# Designing a Minibinder Against Ribosomal Protein S6

The target is 30S ribosomal protein S6 from Phascolarctobacterium, perhaps a single domain of it: MRKEYEMVFIVKPIEKKQFEVAIQKIENIITDNGDDIKVTERWGKKHIAYQINGFNEGLFAFIIFQAEDKTVKNLEKMINHTDEIIQNMIIRKEMESSKQLYRLK

The binder is a minibinder of 81 residues, built from short helices, and it began as: SEEEELKEKYKLYKREFLIYLLNLQIARQNKNEEAKQQIFKLIKDIVEKLKKIDPDFNYEEYFKQLEDGDEVLKEFEDFKQ

Predicted starting complex, target first:
């Protein structure tokens, strides 16, 4: 059963190529299972609370996707073996409150 | 349009909220209590803004995804008091 997920992650700010490779790795795992990517946003270089490997900034990206739980497990495995991804969070979305914004009119 | 402005604000606030959460995890991993308290304040403020647009915004589910998420959520709730 497919569910909607949000993912945010941080890549070491050494080279922009590494950032794009990390995004592609994540996107490939999602699409290789036949799942859907809804949104990919590159938030760019942002301050991080502390130095990680001598850096106080990181490259942030955000992905909304619809996938089976198997895909999330595969993403977690890949992230654990990907040194350039220094932080991540994957959140299963409950039903969005987009109707709430409509009602505010 | 006012509706389009609210949707853009919500998107930007949620982006900031997620950035703060990942930074909170970094601060906790580095045992930086001062940064943690500063980030808790930022999270409190952004959650208030998000709830004004979407009263059903469930920030607790995001905390639960953090390392030691139940403990972190309890610390955040204590900070708000």
């Amino acid at each position: 059963m497919r569910k909607e997920y949000e993912m945010v992650f941080i890549v070491k700010p050494i080279e922009k190529k590494q950032f794009e490779v990390a995004i592609q790795k994540i996107e490939n795992i999602i699409t290789d299972n036949g799942d859907d990517i809804k949104v990919t946003e590159r938030w760019g270089k942002k301050h991080i609370a502390y130095q990680i490997n001598g850096f106080n900034e990181g490259l942030f990206a955000f992905i909304i996707f619809q996938a089976e739980d198997k895909t999330v497990k595969n993403l977690e495995k890949m992230i654990n073996h990907t040194d350039e991804i220094i932080q991540n969070m994957i959140i299963r979305k409950e039903m969005e409150s987009s109707k709430q914004l409509y009602r505010l009119k | 349009s006012e509706e389009e402005e609210l949707k853009e604000k919500y998107k930007l606030y949620k982006r900031e909220f997620l950035i703060y959460l990942l930074n909170l995890q970094i601060a906790r991993q580095n045992k930086n209590e001062e940064a943690k308290q500063q980030i808790f304040k930022l999270i409190k403020d952004i959650v208030e803004k998000l709830k004004k647009i979407d009263p059903d915004f469930n920030y607790e589910e995001y905390f639960k995804q953090l390392e030691d998420g139940d403990e972190v959520l309890k610390e955040f709730e204590d900070f708000k008091q």

The site is a strand surface with a loop at its edge. Val8, Ile10, Trp43, Phe60, Phe62, Met89 and Ile91 of the target give it a greasy, partly aromatic floor. Around them lie charged and polar groups: Glu6, Glu41, Lys46, His47, Gln87 and Asn88 on the strands, and Lys93 and Glu94 just beyond. Ile48, Ala49, Tyr50 and Ile52 form a loop patch.

The binder's helix 1 covers most of this. In the starting model, its Leu18, Ile19 and Leu22 lay on the greasy floor, Lys11 and Arg15 paired with target Glu41, Lys14 paired with target Glu6, and Asn23 and Ile26 met the loop patch. Helix 3 added Tyr62 and Gln65 near Ile91. Both the complexes and the verdicts on binding were computed, not measured at the bench.

## 1. N58D/D70E

The first candidate carried N58D, in a loop, and D70E, in helix 4. The pair was predicted to leave the binder's hold on the target plainly tighter than in the starting design, so both edits were carried forward. Asn58 had only grazed target Glu94, and Asp58 made no steady contact. Residue 70 touched nothing before or after. The modelled changes lay elsewhere: Leu18 gained Val8 and Met89, while Leu22 exchanged Met89 for Gln87. The direct contacts don't explain the gain, and it can't be assigned to either edit.

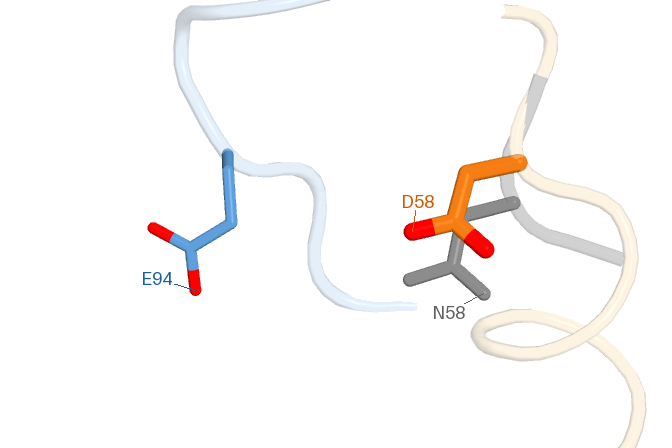
N58D with target Glu94; the old side chain is gray, the new one orange and the target's residue blue. In every panel, a dashed line is a polar contact in that particular model; a bond that most other predictions lack is treated as absent in the text.

## 2. N23R/Y62K

Next came N23R in helix 1 and Y62K in helix 3. Introduced together, they gave a predicted affinity that was severely compromised, and the best design so far stayed as it was. Asn23 had hydrogen-bonded to the backbone of target His47 and Ala49 while lying against Ile48 and Ala49; Arg23 kept only the bond to His47. Lys62 formed a salt bridge with target Glu6 and a bond to the backbone of Arg92, but the tyrosine's hydrogen bond to Lys93 was gone. The binder also shifted in the model, and Leu18 lost Trp43. A likely reason is that a long, charged arginine fits poorly where a small polar side chain had nestled, though the two edits can't be separated.

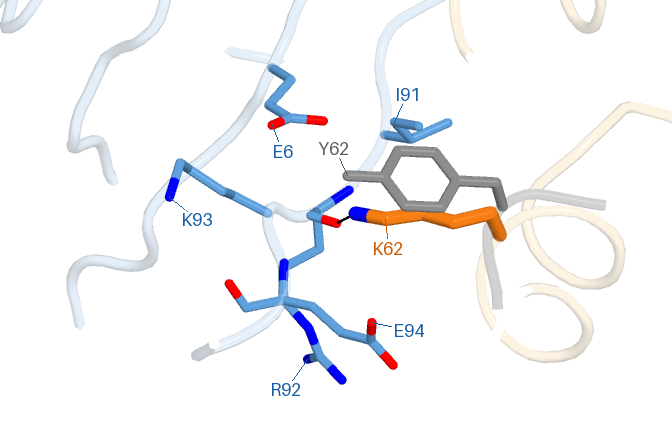
Y62K beside target residues Glu6, Ile91, Arg92, Lys93 and Glu94.

## 3. Q25K/N32A

This candidate combined Q25K in helix 1 with N32A in the loop that follows it. With both in the sequence, affinity was predicted to be plainly higher, and both were carried forward. Gln25 had brushed past target Gln87 and Asn88; Lys25 hydrogen-bonded to the backbone of Asn88. Asn32 had made only passing contact with Ala49 and Tyr50, whereas Ala32 settled against Tyr50. The lysine probably helped by turning a loose contact into a definite polar one, but the alanine arrived with it and may share the credit.

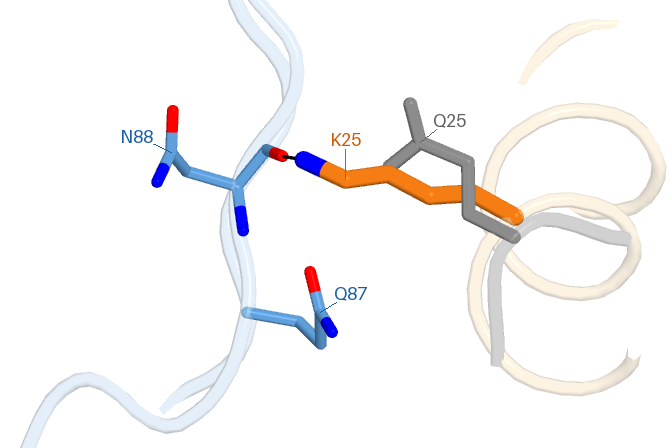
Q25K with target residues Gln87 and Asn88.

## 4. Y10F/L42K

Y10F in helix 1 was tried with L42K in helix 2. The pair was predicted to leave the binder's hold about as it was in the best design so far, and neither edit was kept. Neither position had steady contact with the target before or after. Losing a hydroxyl at one and gaining a charge at the other therefore changed nothing at the interface itself, which fits the flat result.

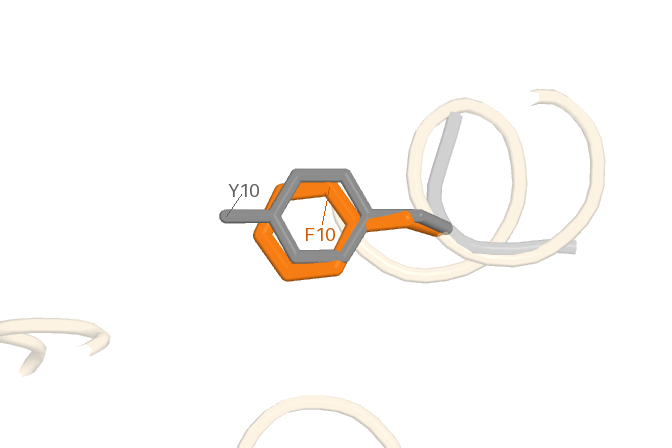
Y10F, with no target residue close enough to be drawn.

## 5. K14P/Q65L

K14P fell in the middle of helix 1, and Q65L in helix 3. Together they gave a predicted affinity that was badly compromised, so the best design so far was retained. Lys14 had paired with target Glu6, at the cost of sitting near the like-charged Lys93; Pro14 touched nothing steadily. Gln65 had bonded to the backbone of Arg92 and lain against Ile91 and Arg92, while Leu65 kept only Ile91. The binder shifted, and the salt bridge from Lys11 to Glu41 was lost as well. The probable culprit is proline, which disrupts helices, here in the one that carries most of the interface. The leucine's share is unknown.

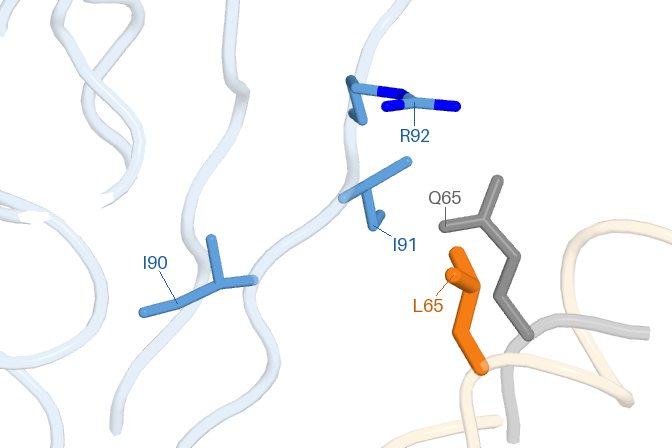
Q65L beside target residues Ile90, Ile91 and Arg92.

## 6. I43L/V47I

Both of these edits, I43L and V47I, lay in helix 2. With them in the sequence, affinity was predicted to be essentially unchanged, and they were not carried forward. Neither residue had steady contact with the target in either version. Each edit also swapped one greasy side chain for another of similar character, so little reason for change was visible.

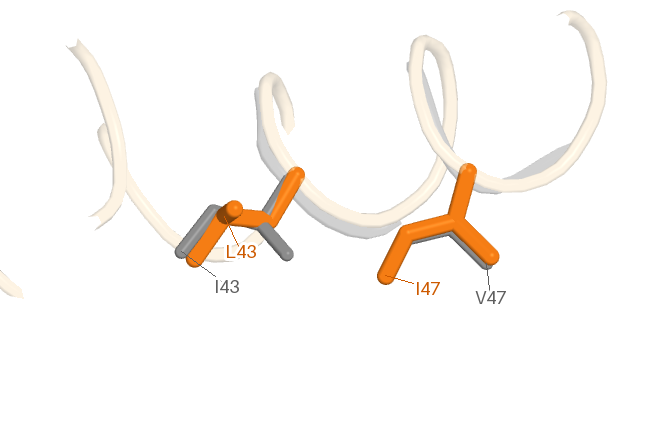
I43L and V47I, with no target residue close enough to be drawn.

## 7. I26F/Q29N

I26F and Q29N sat one turn apart on helix 1. The candidate was predicted to hold the target plainly more loosely than the best design so far, which was left unchanged. Ile26 had packed against target Ile48, Tyr50, Ile52 and Gln87. Phe26 gained Ile10 and Ile86 but gave up Tyr50. Gln29 had hydrogen-bonded to Gln87, and Asn29 merely grazed it. The shorter side chain may no longer have reached its partner. Whether the phenylalanine also did harm can't be told from this pair.

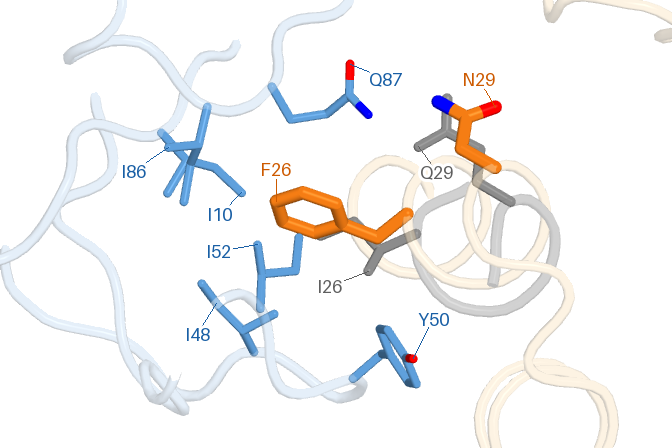
I26F and Q29N with target residues Ile10, Ile48, Tyr50, Ile52, Ile86 and Gln87.

## 8. N23Q/K25R

N23Q and K25R were both conservative edits on helix 1. Introduced together, they gave a predicted affinity that was plainly compromised, and neither was kept. Gln23 held on to the hydrogen bonds with the backbone of target His47 and Ala49, though it lost its packing against Ala49. Arg25 preserved the bond to the backbone of Asn88 and added contact with Met89. Nearby, Ile26 came away from Ile48. These are small losses, and the contacts don't fully account for the result.

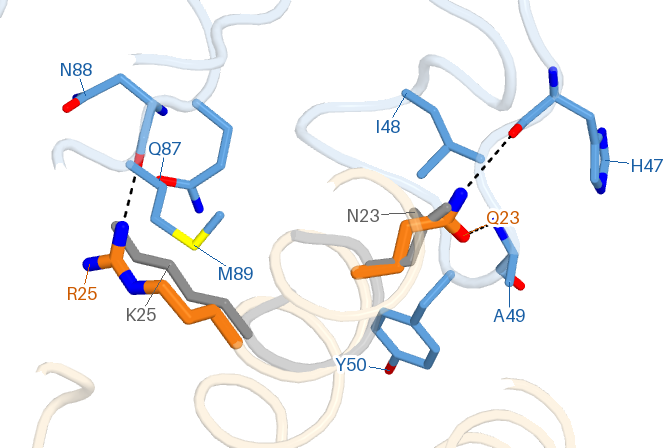
N23Q and K25R near target residues His47 to Tyr50 and Gln87 to Met89.

## 9. L22F/I39V

L22F was placed at the heart of helix 1, alongside I39V in helix 2. With both present, affinity was predicted to be plainly lower, so the best design so far stood. Leu22 had rested on target Val8, Ile10, Asn88 and Met89. Phe22 touched all four and added Phe60 and Gln87, yet Leu18 lost Val8. Residue 39 only skimmed Ala49 in both versions. The larger ring may have crowded its surroundings; more contacts, at any rate, did not mean a better prediction.

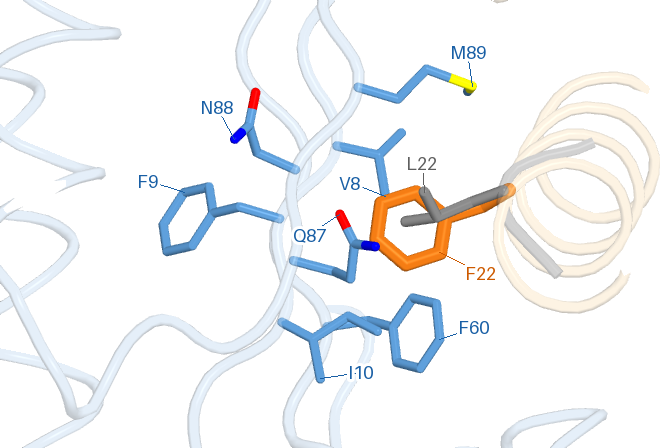
L22F among target residues Val8, Phe9, Ile10, Phe60, Gln87, Asn88 and Met89.

## 10. R15T/A32G

R15T in helix 1 was paired with A32G in the loop after it. The candidate's predicted hold on the target was about the same as before, and neither edit was carried forward. Arg15 had formed a salt bridge with target Glu41 and packed against Trp43; Thr15 kept only the tryptophan. Gly32 lost most of the alanine's contact with Tyr50. Lys11 also pairs with Glu41 in the best design so far, which may be why the arginine's charge could be spared.

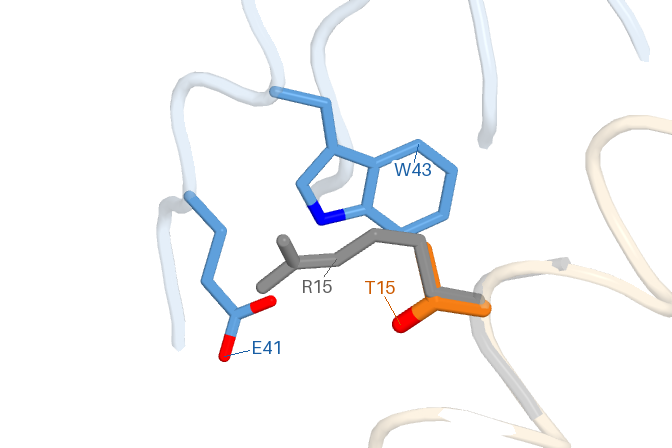
R15T beside target residues Glu41 and Trp43.

## 11. L18W/N23L

Here helix 1 received L18W and N23L. Together they gave a predicted affinity that was plainly compromised, and the best design so far was kept. Leu18 had packed against target Val8, Trp43 and Phe62. Trp18 spread much further, reaching Met89 and Ile91 and hydrogen-bonding to Glu6. Leu23, however, lost both bonds to the backbone of His47 and Ala49 and kept only Ile48. A greasy side chain can't replace those polar contacts, which probably cost more than the tryptophan gained, though its bulk may have hurt too.

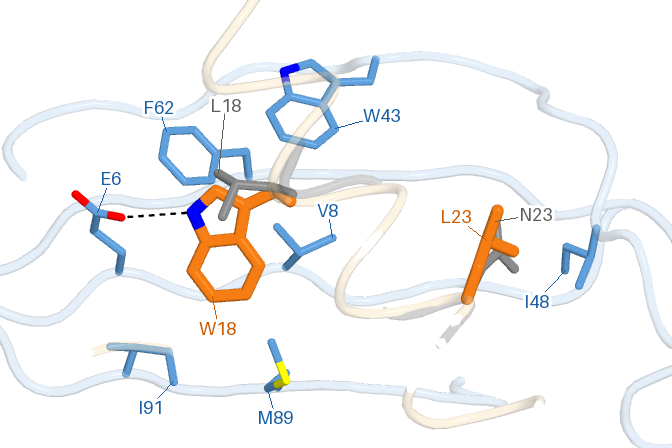
L18W and N23L with target residues Glu6, Val8, Trp43, Ile48, Phe62, Met89 and Ile91.

## 12. K25M/I39F

K25M, on helix 1, was tested with I39F, on helix 2. With both in the sequence, affinity was predicted to be far lower, and neither was adopted. Lys25 had hydrogen-bonded to the backbone of target Asn88; Met25 only brushed Gln87. Phe39, like the isoleucine before it, barely met Ala49. The binder shifted in the model, and Leu18, Asn23 and Ile26 each lost a contact. Methionine's lack of a charged, hydrogen-bonding end is a plausible cause, but the bulky Phe39 can't be excluded.

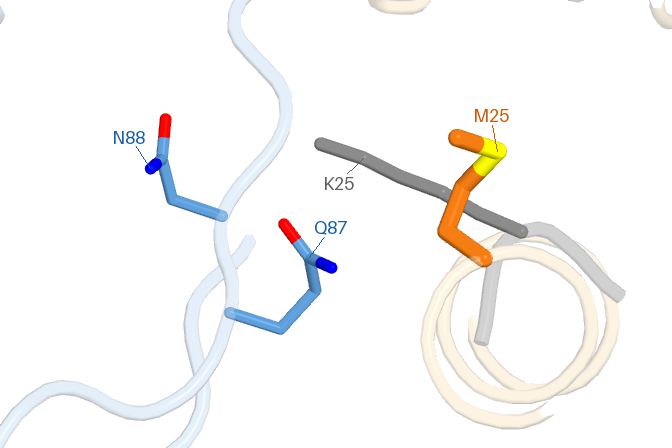
K25M near target residues Gln87 and Asn88.

## 13. Y62H/L66E

Y62H in helix 3 was joined by L66E in the loop just after it. The pair was predicted to leave the binder's hold plainly looser than in the best design so far, which remained in place. Tyr62 had hydrogen-bonded to target Glu6 and Lys93 and packed against Glu6 and Ile91; His62 kept only Ile91. Glu66 still lay against Met89, as the leucine had. Losing the tyrosine's polar contacts is one likely cost, and setting an acid against a greasy methionine may be another.

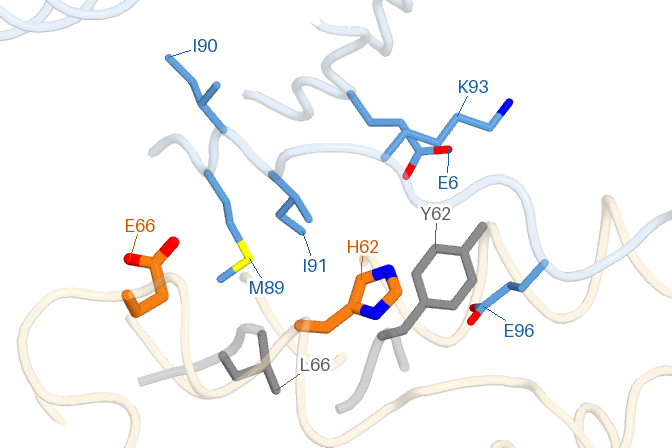
Y62H and L66E with target residues Glu6, Met89, Ile90, Ile91, Lys93 and Glu96.

## 14. L21M/N23H

This candidate carried L21M and N23H, both on helix 1. The two gave a predicted affinity that was about conserved, and the best design so far was not replaced. Met21 stayed against target Met89, as one flexible greasy side chain for another might. His23 kept its hydrogen bond to the backbone of His47 and gained Phe60, but lost Ile48 and Ala49. Leu22 and Lys25 also picked up contacts with Gln87, which may have helped to balance the losses.

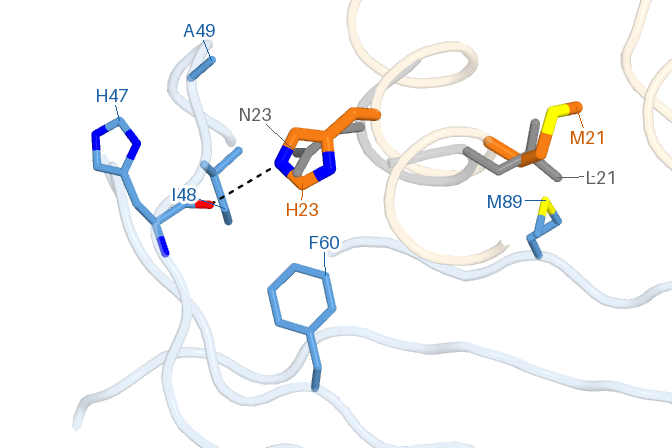
L21M and N23H near target residues His47, Ile48, Ala49, Phe60 and Met89.

## 15. Q38E/L42K

Q38E and L42K again changed helix 2. With them in place, affinity was predicted to be about the same, and neither was carried forward. Neither residue touched the target steadily before or after, so the new charges had no partner there to attract or repel.

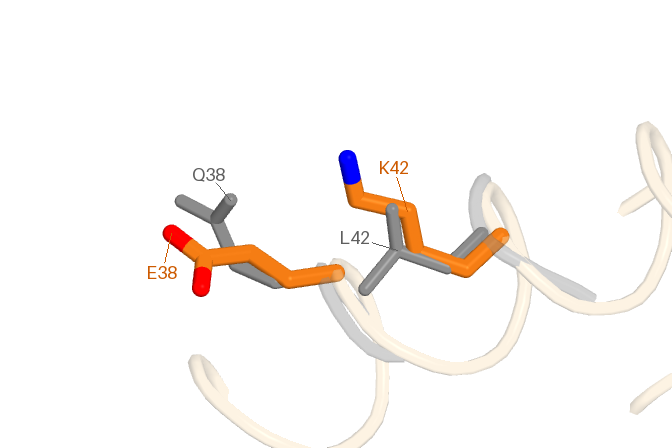
Q38E and L42K, with no target residue close enough to be drawn.

## 16. K14H/A32G

K14H was combined with A32G, the loop edit seen earlier beside R15T. The predicted hold was again about as it was, and neither edit was kept. Lys14 had its salt bridge with target Glu6 and its uneasy closeness to Lys93; His14 only grazed Glu6. Losing an attraction and a repulsion together may have roughly balanced out. Gly32 once more gave up most of the contact with Tyr50 at no visible cost.

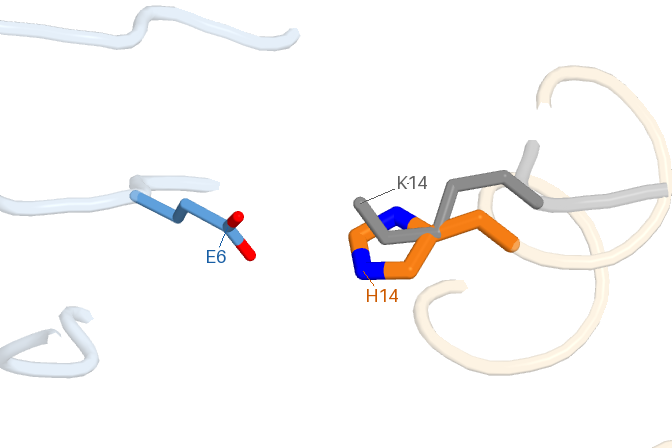
K14H beside target Glu6.

## The final design

The best design overall carried N58D, D70E, Q25K and N32A, and was predicted to bind far better than the starting one: SEEEELKEKYKLYKREFLIYLLNLKIARQNKAEEAKQQIFKLIKDIVEKLKKIDPDFDYEEYFKQLEDGEEVLKEFEDFKQ

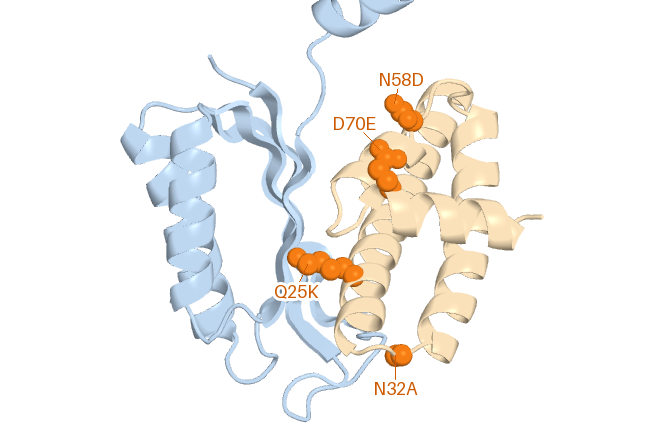
The whole final complex, with the target pale blue, the binder pale orange and the side chains that differ from the start shown as orange spheres.

## What this target wants from a binder

The predictions favor an unbroken helix 1 lying across the strands. Its core positions, Leu18, Ile19 and Leu22, need greasy side chains over target Val8, Ile10, Trp43, Phe60 and Phe62. Medium size looks safer than large: candidates with L18W, L22F or I26F all fell back despite new contacts, though each had a partner edit. Leu21 against Met89 seems to accept methionine.

Polar contacts matter at the edges. Position 25 favors lysine, which reaches the backbone of Asn88; arginine and methionine both appeared in weaker candidates. Position 23 favors a compact polar side chain near the backbone of His47. Asparagine served well and histidine was tolerated, while glutamine, leucine and arginine came with losses. Gln29 is best left able to reach Gln87, and Tyr62 able to meet both Glu6 and Lys93.

Some charges seem less critical. Arg15 and Lys14 could each lose a salt bridge without a predicted penalty, provided the helix stayed intact. Glycine served about as well as alanine at position 32, and the helix 2 positions facing away from the target were mostly indifferent.

What to avoid, then, is proline within helix 1, oversized side chains on its greasy face, and the loss of polar groups that reach the target's backbone. N58D/D70E is a reminder that a predicted gain can come without any new contact at the edited positions.